Substitutions in a nanobody against a bacterial nuclease-domain protein

The target is a bacterial Phage-Barnase-EndoU-ColicinE5/D-RelE like nuclease 2 domain-containing protein: MILGIAHSINAVPIRLTDERWEHILDSHPELASYRETILDAIENPDYILASRRGALSAVVVLGRKAFLHVFYVEKSPRDGFILSAYLEEKMDKTKIVWRKENQEE

The starting nanobody, numbered sequentially along its chain, is: EVQLLESGGGEVQPGGSLRLSCAASGFDLEDRIMHWYRQAPGKQREWVSTITGDNHTTYAESVKGRFTISRDNAKNTLYLQMSSLRAEDTAVYYCARKLSGGSAEFVWGQGTLVTVKP

Backbone model:
Amino acid sequence: MILGIAHSINAVPIRLTDERWEHILDSHPELASYRETILDAIENPDYILASRRGALSAVVVLGRKAFLHVFYVEKSPRDGFILSAYLEEKMDKTKIVWRKENQEE
Amino acid sequence: EVQLLESGGGEVQPGGSLRLSCAASGFDLEDRIMHWYRQAPGKQREWVSTITGDNHTTYAESVKGRFTISRDNAKNTLYLQMSSLRAEDTAVYYCARKLSGGSAEFVWGQGTLVTVKP
């Protein structure tokens, strides 16, 4: 079942399924209240990082030592999905492939 | 070496309160994402609460409004204030730190037992 769809910065629809959401909560139960925040991170990231096997991580800064990472795939221009999400104290700046510039959003 | 040591567990009546402590050594708690988990007899460990480096807090639905996570960076100590305790809160309570944010691997303390008796 699809719990939500977010459009990436490339305008690709990125699905969050109930199976993927349960997978996220199995590993990272502290994200239980973050479902909408995870979807919003796809649409409004602060950074996008390169990840393994062509996947991407949308990163949102929640505080000076709190970074939400949302791991997702753009399978085609019309299809993508969220694989996982977690909180981290840091972000690997060497993997940045896109960042939000000084622009109005 | 990295160590976590829980204390403050004990026996309490339903509706009672306890404060658990977790002394960290070998690393600074400051700016760390820290967790409390618990394990009831015969059950898997379950997540209870998390605090971020910016002191943003989250709680399992079963404890929301009754438990408060906090820390004292000067004492390098994590706390769990428990109130309105119920029989189902009986468990060994663990503080924990993930090895990394994307990892399912943790550094655990030894645990402290909380028993809520009728």

Every structure and outcome here comes from computed predictions rather than measurements.

So here's the deal with the K98R+G102A variant: it is predicted to bind better than the starting nanobody. Both substitutions sit in CDR3. K98 hydrogen bonds to target H28 and forms a salt bridge with target E30. Arginine keeps both, while also packing against H28 and hydrogen bonding to the backbone of target S27. Alanine adds a methyl group that rests on target Y86, which glycine only grazes. Either could explain the gain, and the variant becomes the parent sequence, the base for further substitutions.

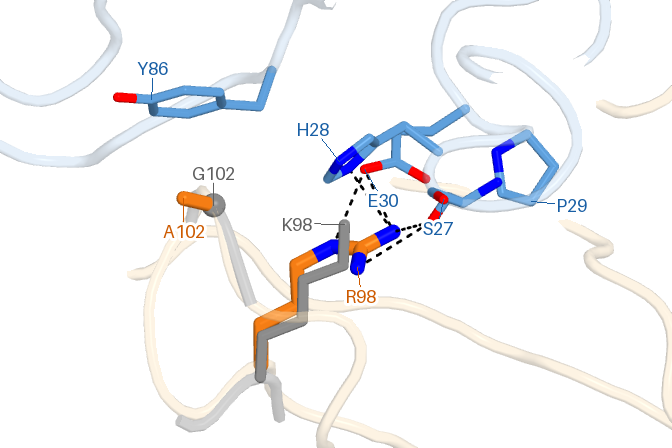
K98R+G102A near target S27, H28, E30 and Y86, with old side chains gray, new ones orange and target residues blue. Dashes in these pictures mark polar contacts in a single prediction; a bond that most other predictions lack is treated as absent in the text.

Variant D31S+T58D behaves as a compromised binder in the prediction. In CDR1, serine still lies against target K65 but trades the salt bridge with target R64 for a hydrogen bond. In CDR2, D58 gains a hydrogen bond to target S33, while binder T50 loses its packing on target E30. Removing a charge pair or putting an acid near E30 might be the cost. The parent sequence stays.

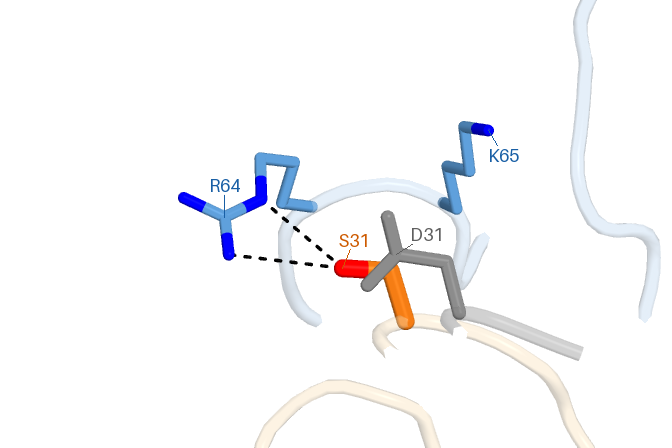
D31S beside target R64 and K65.

Under the D31L+I33R variant, interaction with the target is expected to be strongly disfavored, and no reliable binding pose emerges. In the parent sequence, I33 of CDR1 packs against target L87, E88 and E89, with a backbone hydrogen bond to E89. Arginine may be too long and polar for that spot, and leucine at 31 cannot pair with the charge of target R64.

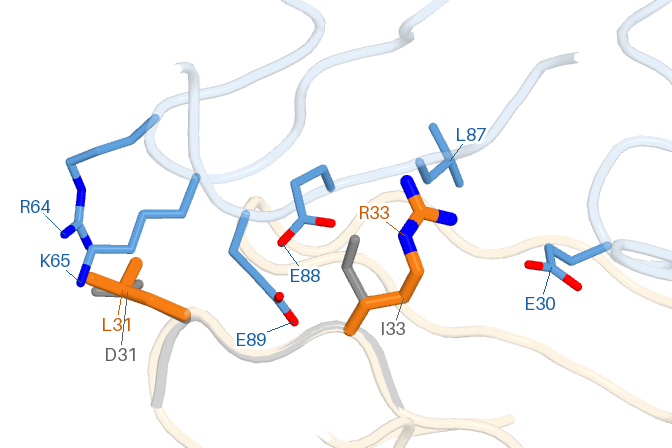
D31L+I33R laid onto the parent sequence's pose, near target R64, K65 and L87 to E89.

For the binder carrying T52F+A102G, the modelled association is disfavored relative to the parent sequence. In CDR2, T52 rests on target A66, whereas phenylalanine lies against target E30 and L87. Binder D54 loses its hydrogen bond to the backbone of target R64, and glycine at 102 gives up the packing on target Y86. The added ring, the missing methyl group or both could be responsible.

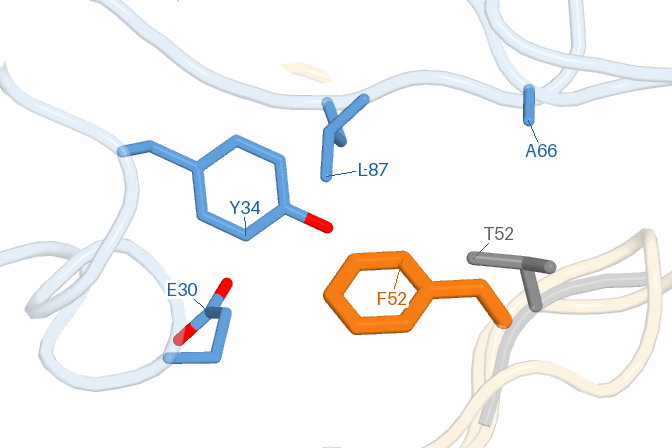
T52F among target E30, Y34, A66 and L87.

Introduced alone, T52Y is a large setback for predicted binding. The nanobody can no longer be placed confidently on the target. A plausible reading is that the space beside target A66 accommodates threonine but suits a rigid aromatic ring poorly, especially one whose hydroxyl needs a partner.

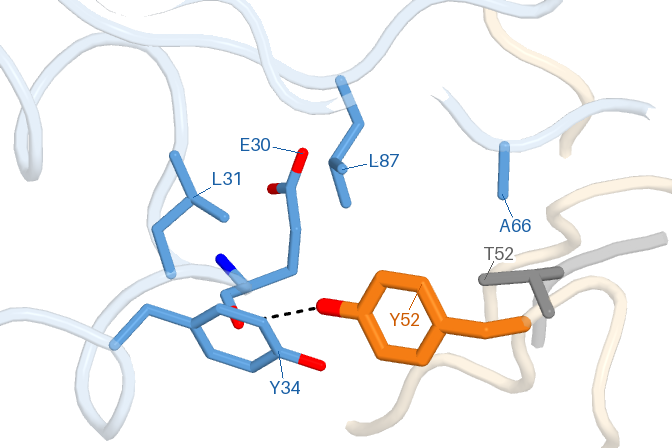
T52Y among target E30, L31, Y34, A66 and L87.

With D31Y+S103D, the resulting binder is predicted to be about as tight as the parent sequence, which is retained. Tyrosine gives up the salt bridge with target R64 but lies along both R64 and K65, while CDR3 position 103 has no lasting contact either way. Binder R32 and R97 gain salt bridges to target E89, though R32 also nears the like charge of target K65, and binder R98 loses its bridge to target E30. The gains and losses may cancel.

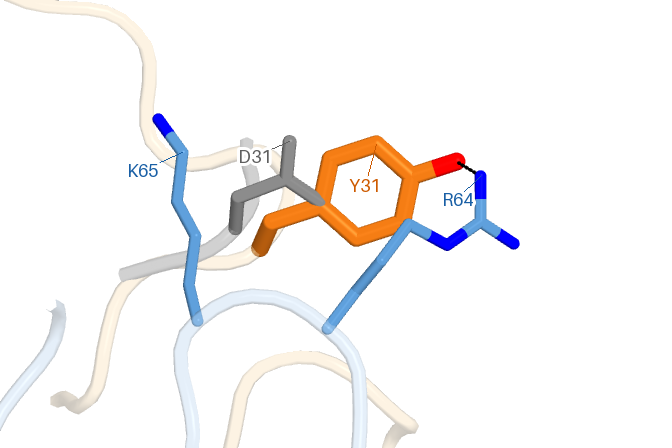
D31Y beside target R64 and K65.

The T58Y+A102M variant is predicted to bind worse than the parent sequence. Threonine only brushes the target, whereas Y58 packs against target Y34 and hydrogen bonds to it. Methionine keeps alanine's contact with target Y86. These contacts look favorable and do not explain the decline.

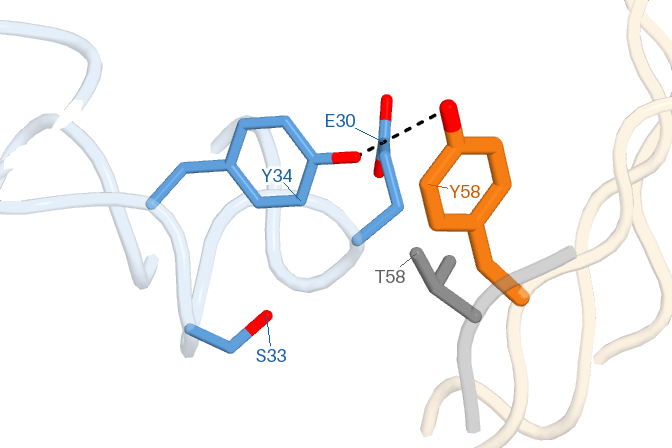
T58Y near target E30, S33 and Y34.

Variant G101K+A102H behaves as a severely compromised binder in the prediction, with no dependable pose. In the parent sequence, G101 makes a backbone hydrogen bond to target E88 and A102 sits on target Y86. This stretch of CDR3 may approach too closely to fit two large side chains, even though lysine complements the charge of E88.

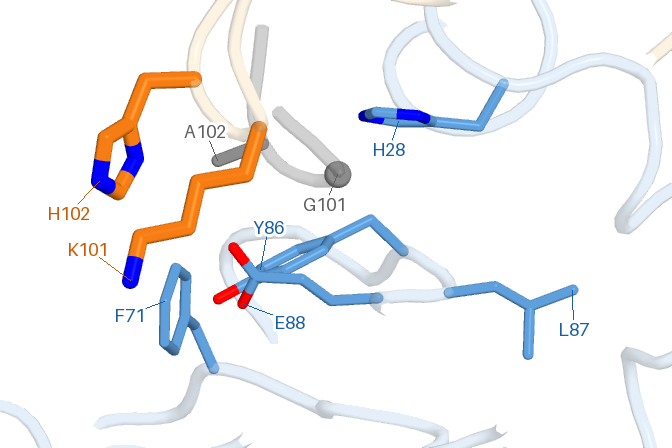
G101K+A102H near target H28, F71 and Y86 to E88.

Under H35V+T58D, the computed interaction is strongly disfavored, and the binder's placement is uncertain. In the parent sequence, H35 of CDR1 lies against target E30, and valine would offer that acid a shorter, nonpolar neighbor. T58D still allows a pose when paired with D31S, which casts suspicion on H35V without isolating it.

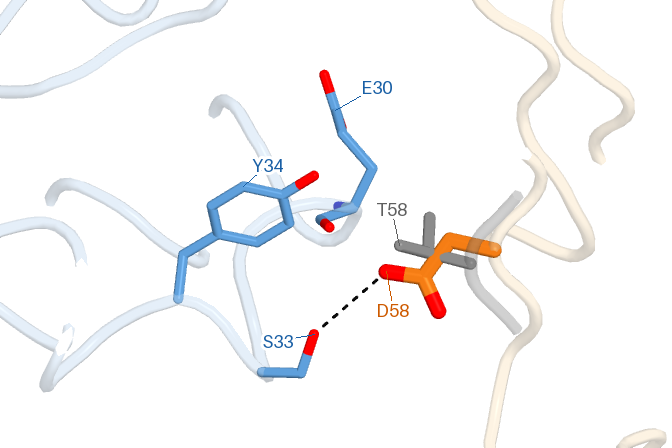
T58D near target E30, S33 and Y34.

For the binder carrying T58K+G101M, predicted association is heavily disfavored relative to the parent sequence. There is no trustworthy pose from which to read new contacts. Since T58 hardly engages the target while G101 bonds through the backbone to target E88, crowding at 101 is a reasonable guess, though the lysine may contribute.

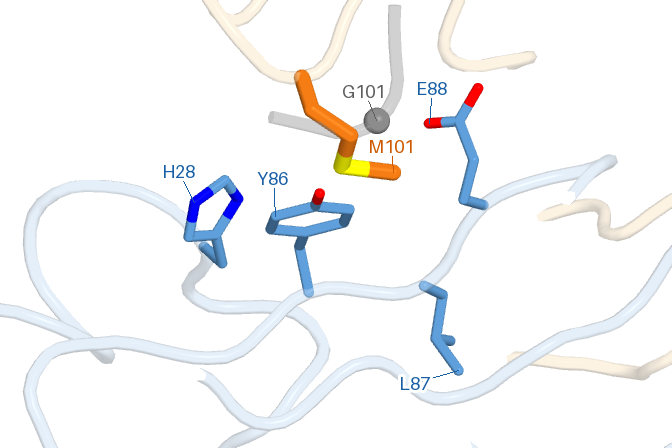
G101M near target H28 and Y86 to E88.

Introduced into this binder, H35N+T50V is a setback for modelled binding. Valine in CDR2 preserves threonine's packing on target E30, but asparagine scarcely reaches that residue, where histidine packs against it. Binder I33 also loses its packing and backbone hydrogen bond with target E89, and binder D31 comes away from target K65. Changes around E30 may therefore unsettle the rest of CDR1.

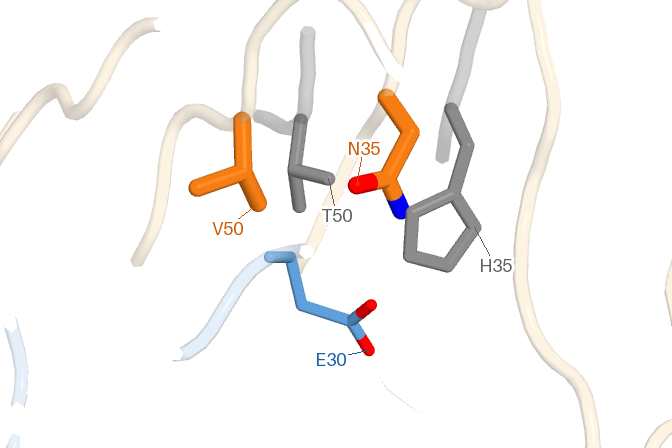
H35N+T50V beside target E30.

Next is T52L, and the result is a tighter predicted binder than the parent sequence. Threonine packs against target A66, while leucine only skims target Y34, A66 and L87. Binder R32 gains a salt bridge to target E89, and binder D54 loses its hydrogen bond to the backbone of target R64. The contacts do not clearly explain the gain, but a flexible aliphatic side chain may suit these largely nonpolar surroundings better than threonine or a ring. This variant becomes the parent sequence.

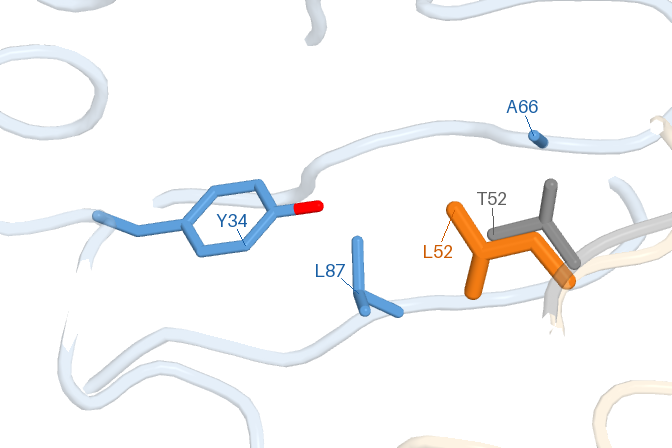
T52L among target Y34, A66 and L87.

Here's the deal with I33N+G101D: it is expected to bind far worse, and it yields no convincing pose. Asparagine puts a polar amide where isoleucine packs along target L87 to E89. Aspartate brings a negative charge to where glycine bonds with target E88, itself an acid. Either could disrupt the hold on this segment.

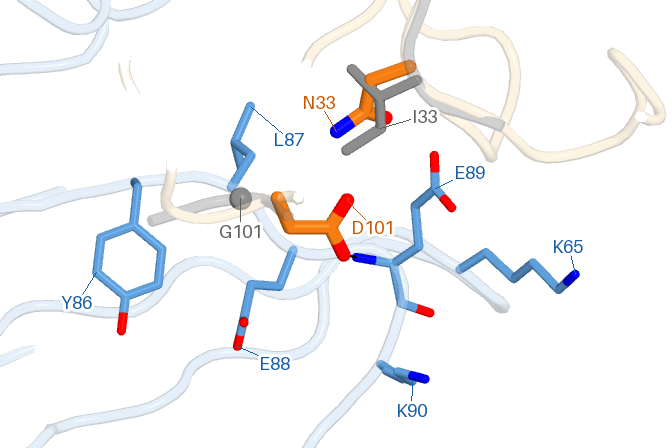
I33N+G101D near target K65 and Y86 to K90.

Variant I33A+G101K is modelled as a badly compromised binder, again without a reliable placement. Alanine removes most of the side chain that covers target L87 to E89, and lysine adds bulk beside target E88. Variants with either charge at 101 fare poorly, suggesting a problem of size or backbone shape, although each carries a second substitution.

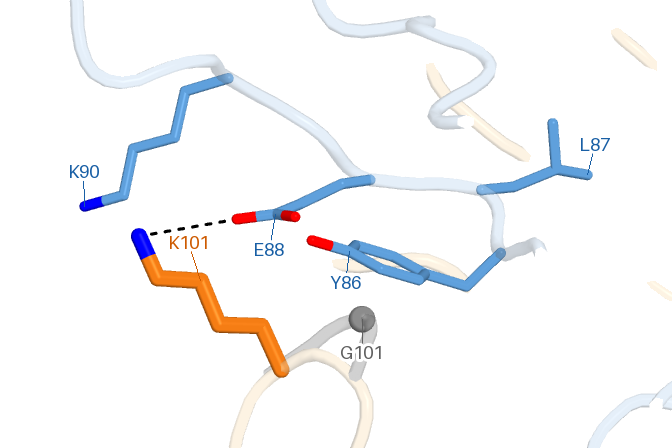
G101K near target Y86, L87, E88 and K90.

Under the H56I+R98L variant, interaction with the target is predicted to be strongly favored. Leucine gives up arginine's hydrogen bonds to target S27 and H28 and its salt bridge to target E30, and only grazes target L87 to E89. In CDR2, position 56 shifts its light contact from target Y34 to target L62 and G63.

The visible gains lie elsewhere. Binder D54 packs against target R64 and regains the hydrogen bond to its backbone, while binder A102 adds a backbone hydrogen bond to target E88. Perhaps both loops settle better, or arginine's bonds do not repay the cost of taking its charge out of water. Neither substitution can be credited alone, and both are carried into the new parent sequence.

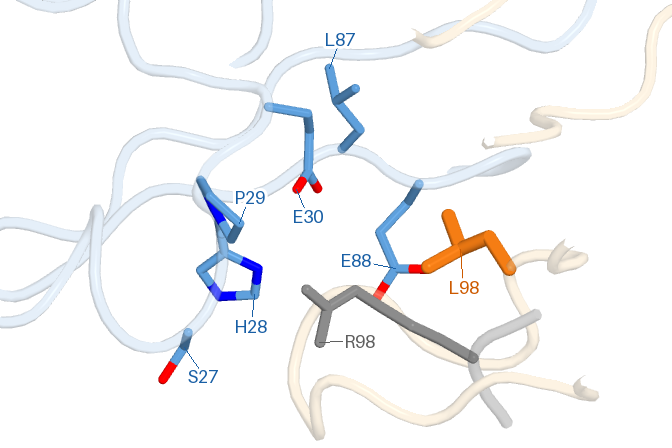
R98L near target S27 to E30, L87 and E88.

For the binder carrying I33F+G101S, computed association is disfavored relative to the parent sequence. Phenylalanine keeps isoleucine's contacts and adds target A66 and L87. Serine replaces glycine's backbone hydrogen bonds to target H28 and E88 with bonds to E88 and the L87 backbone, and lies against target Y86. However, binder H35, L52 and A102 lose their packing on target E30, A66 and Y86, respectively. The larger residues may win contacts by displacing their neighbors.

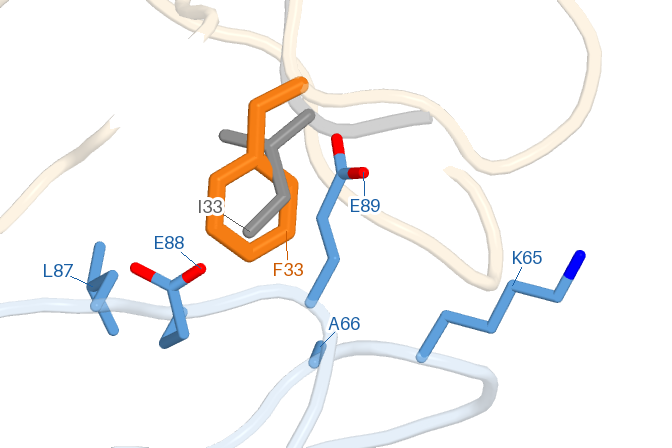
I33F near target K65, A66 and L87 to E89.

Introduced together, L52V+S100T is a setback for predicted binding. Valine rests on target L62, whereas leucine in the current parent sequence rests on target A66. Binder I33 loses its hold on target E89, and binder D54 loses its hydrogen bond to target R64. CDR3 position 100 only brushes target E88 either way, so the shorter side chain at 52 is the likelier, though unproven, cause.

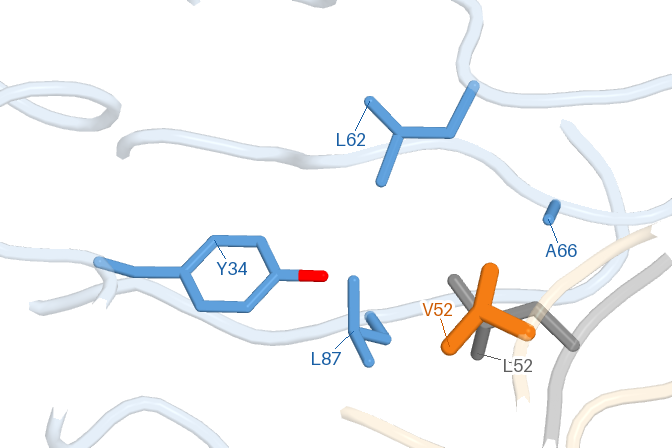
L52V among target Y34, L62, A66 and L87.

With R32K+D54E, the resulting binder is expected to be about as tight as the parent sequence, which is kept. In CDR1, lysine packs against target E89, giving up arginine's salt bridge there but also its closeness to positively charged target K65. Glutamate loses aspartate's contacts with target R64. New packing by binder D31, L52 and I56 on target K65, L87 and L62, respectively, may compensate.

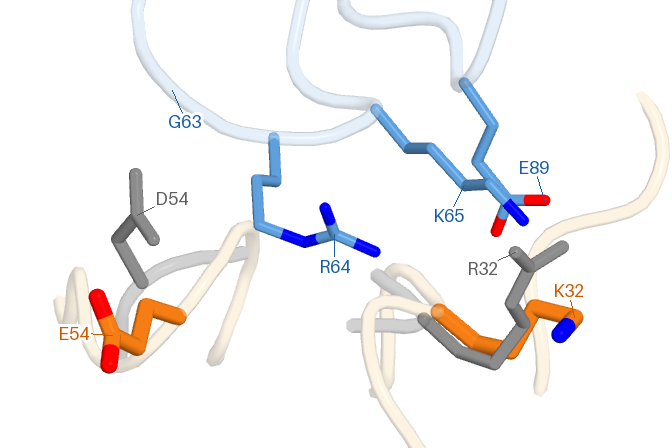
R32K+D54E near target G63, R64, K65 and E89.

The best design overall carries T52L+H56I+K98L+G102A relative to the start, has a confidently modelled interface and is predicted to bind far better: EVQLLESGGGEVQPGGSLRLSCAASGFDLEDRIMHWYRQAPGKQREWVSTILGDNITTYAESVKGRFTISRDNAKNTLYLQMSSLRAEDTAVYYCARLLSGASAEFVWGQGTLVTVKP

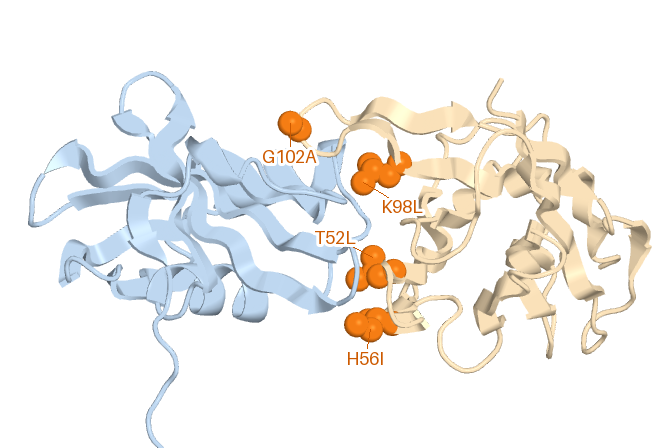
The whole final complex, with the target pale blue, the binder pale orange and side chains that differ from the start as orange spheres.

Against this target, the predictions favor a close fit along its Y86 to E89 segment. Binder I33 supplies medium-sized hydrophobic packing, G101 and A102 stay small, and all three make backbone hydrogen bonds. Every variant that replaces I33 or G101 fares worse, although neither is changed alone. Binder H35 and framework W47 cover target E30, with W47 also on target P29. Leucine is the preferred residue tried at binder position 52, beside target A66, and nonpolar I56 and L98 are favored as a pair. Binder D31 and D54 engage target R64, and binder R32 pairs with target E89, but these positions look more forgiving.

The predictions argue against aromatic rings at binder position 52, bulk or charge at 101, and small, polar or charged residues at 33. Paired substitutions that replace binder H35 or T58, or enlarge A102, also fare poorly. Overall, they favor side chains that fit while preserving the surrounding packing, and an extra hydrogen bond or salt bridge is no guarantee of better predicted binding.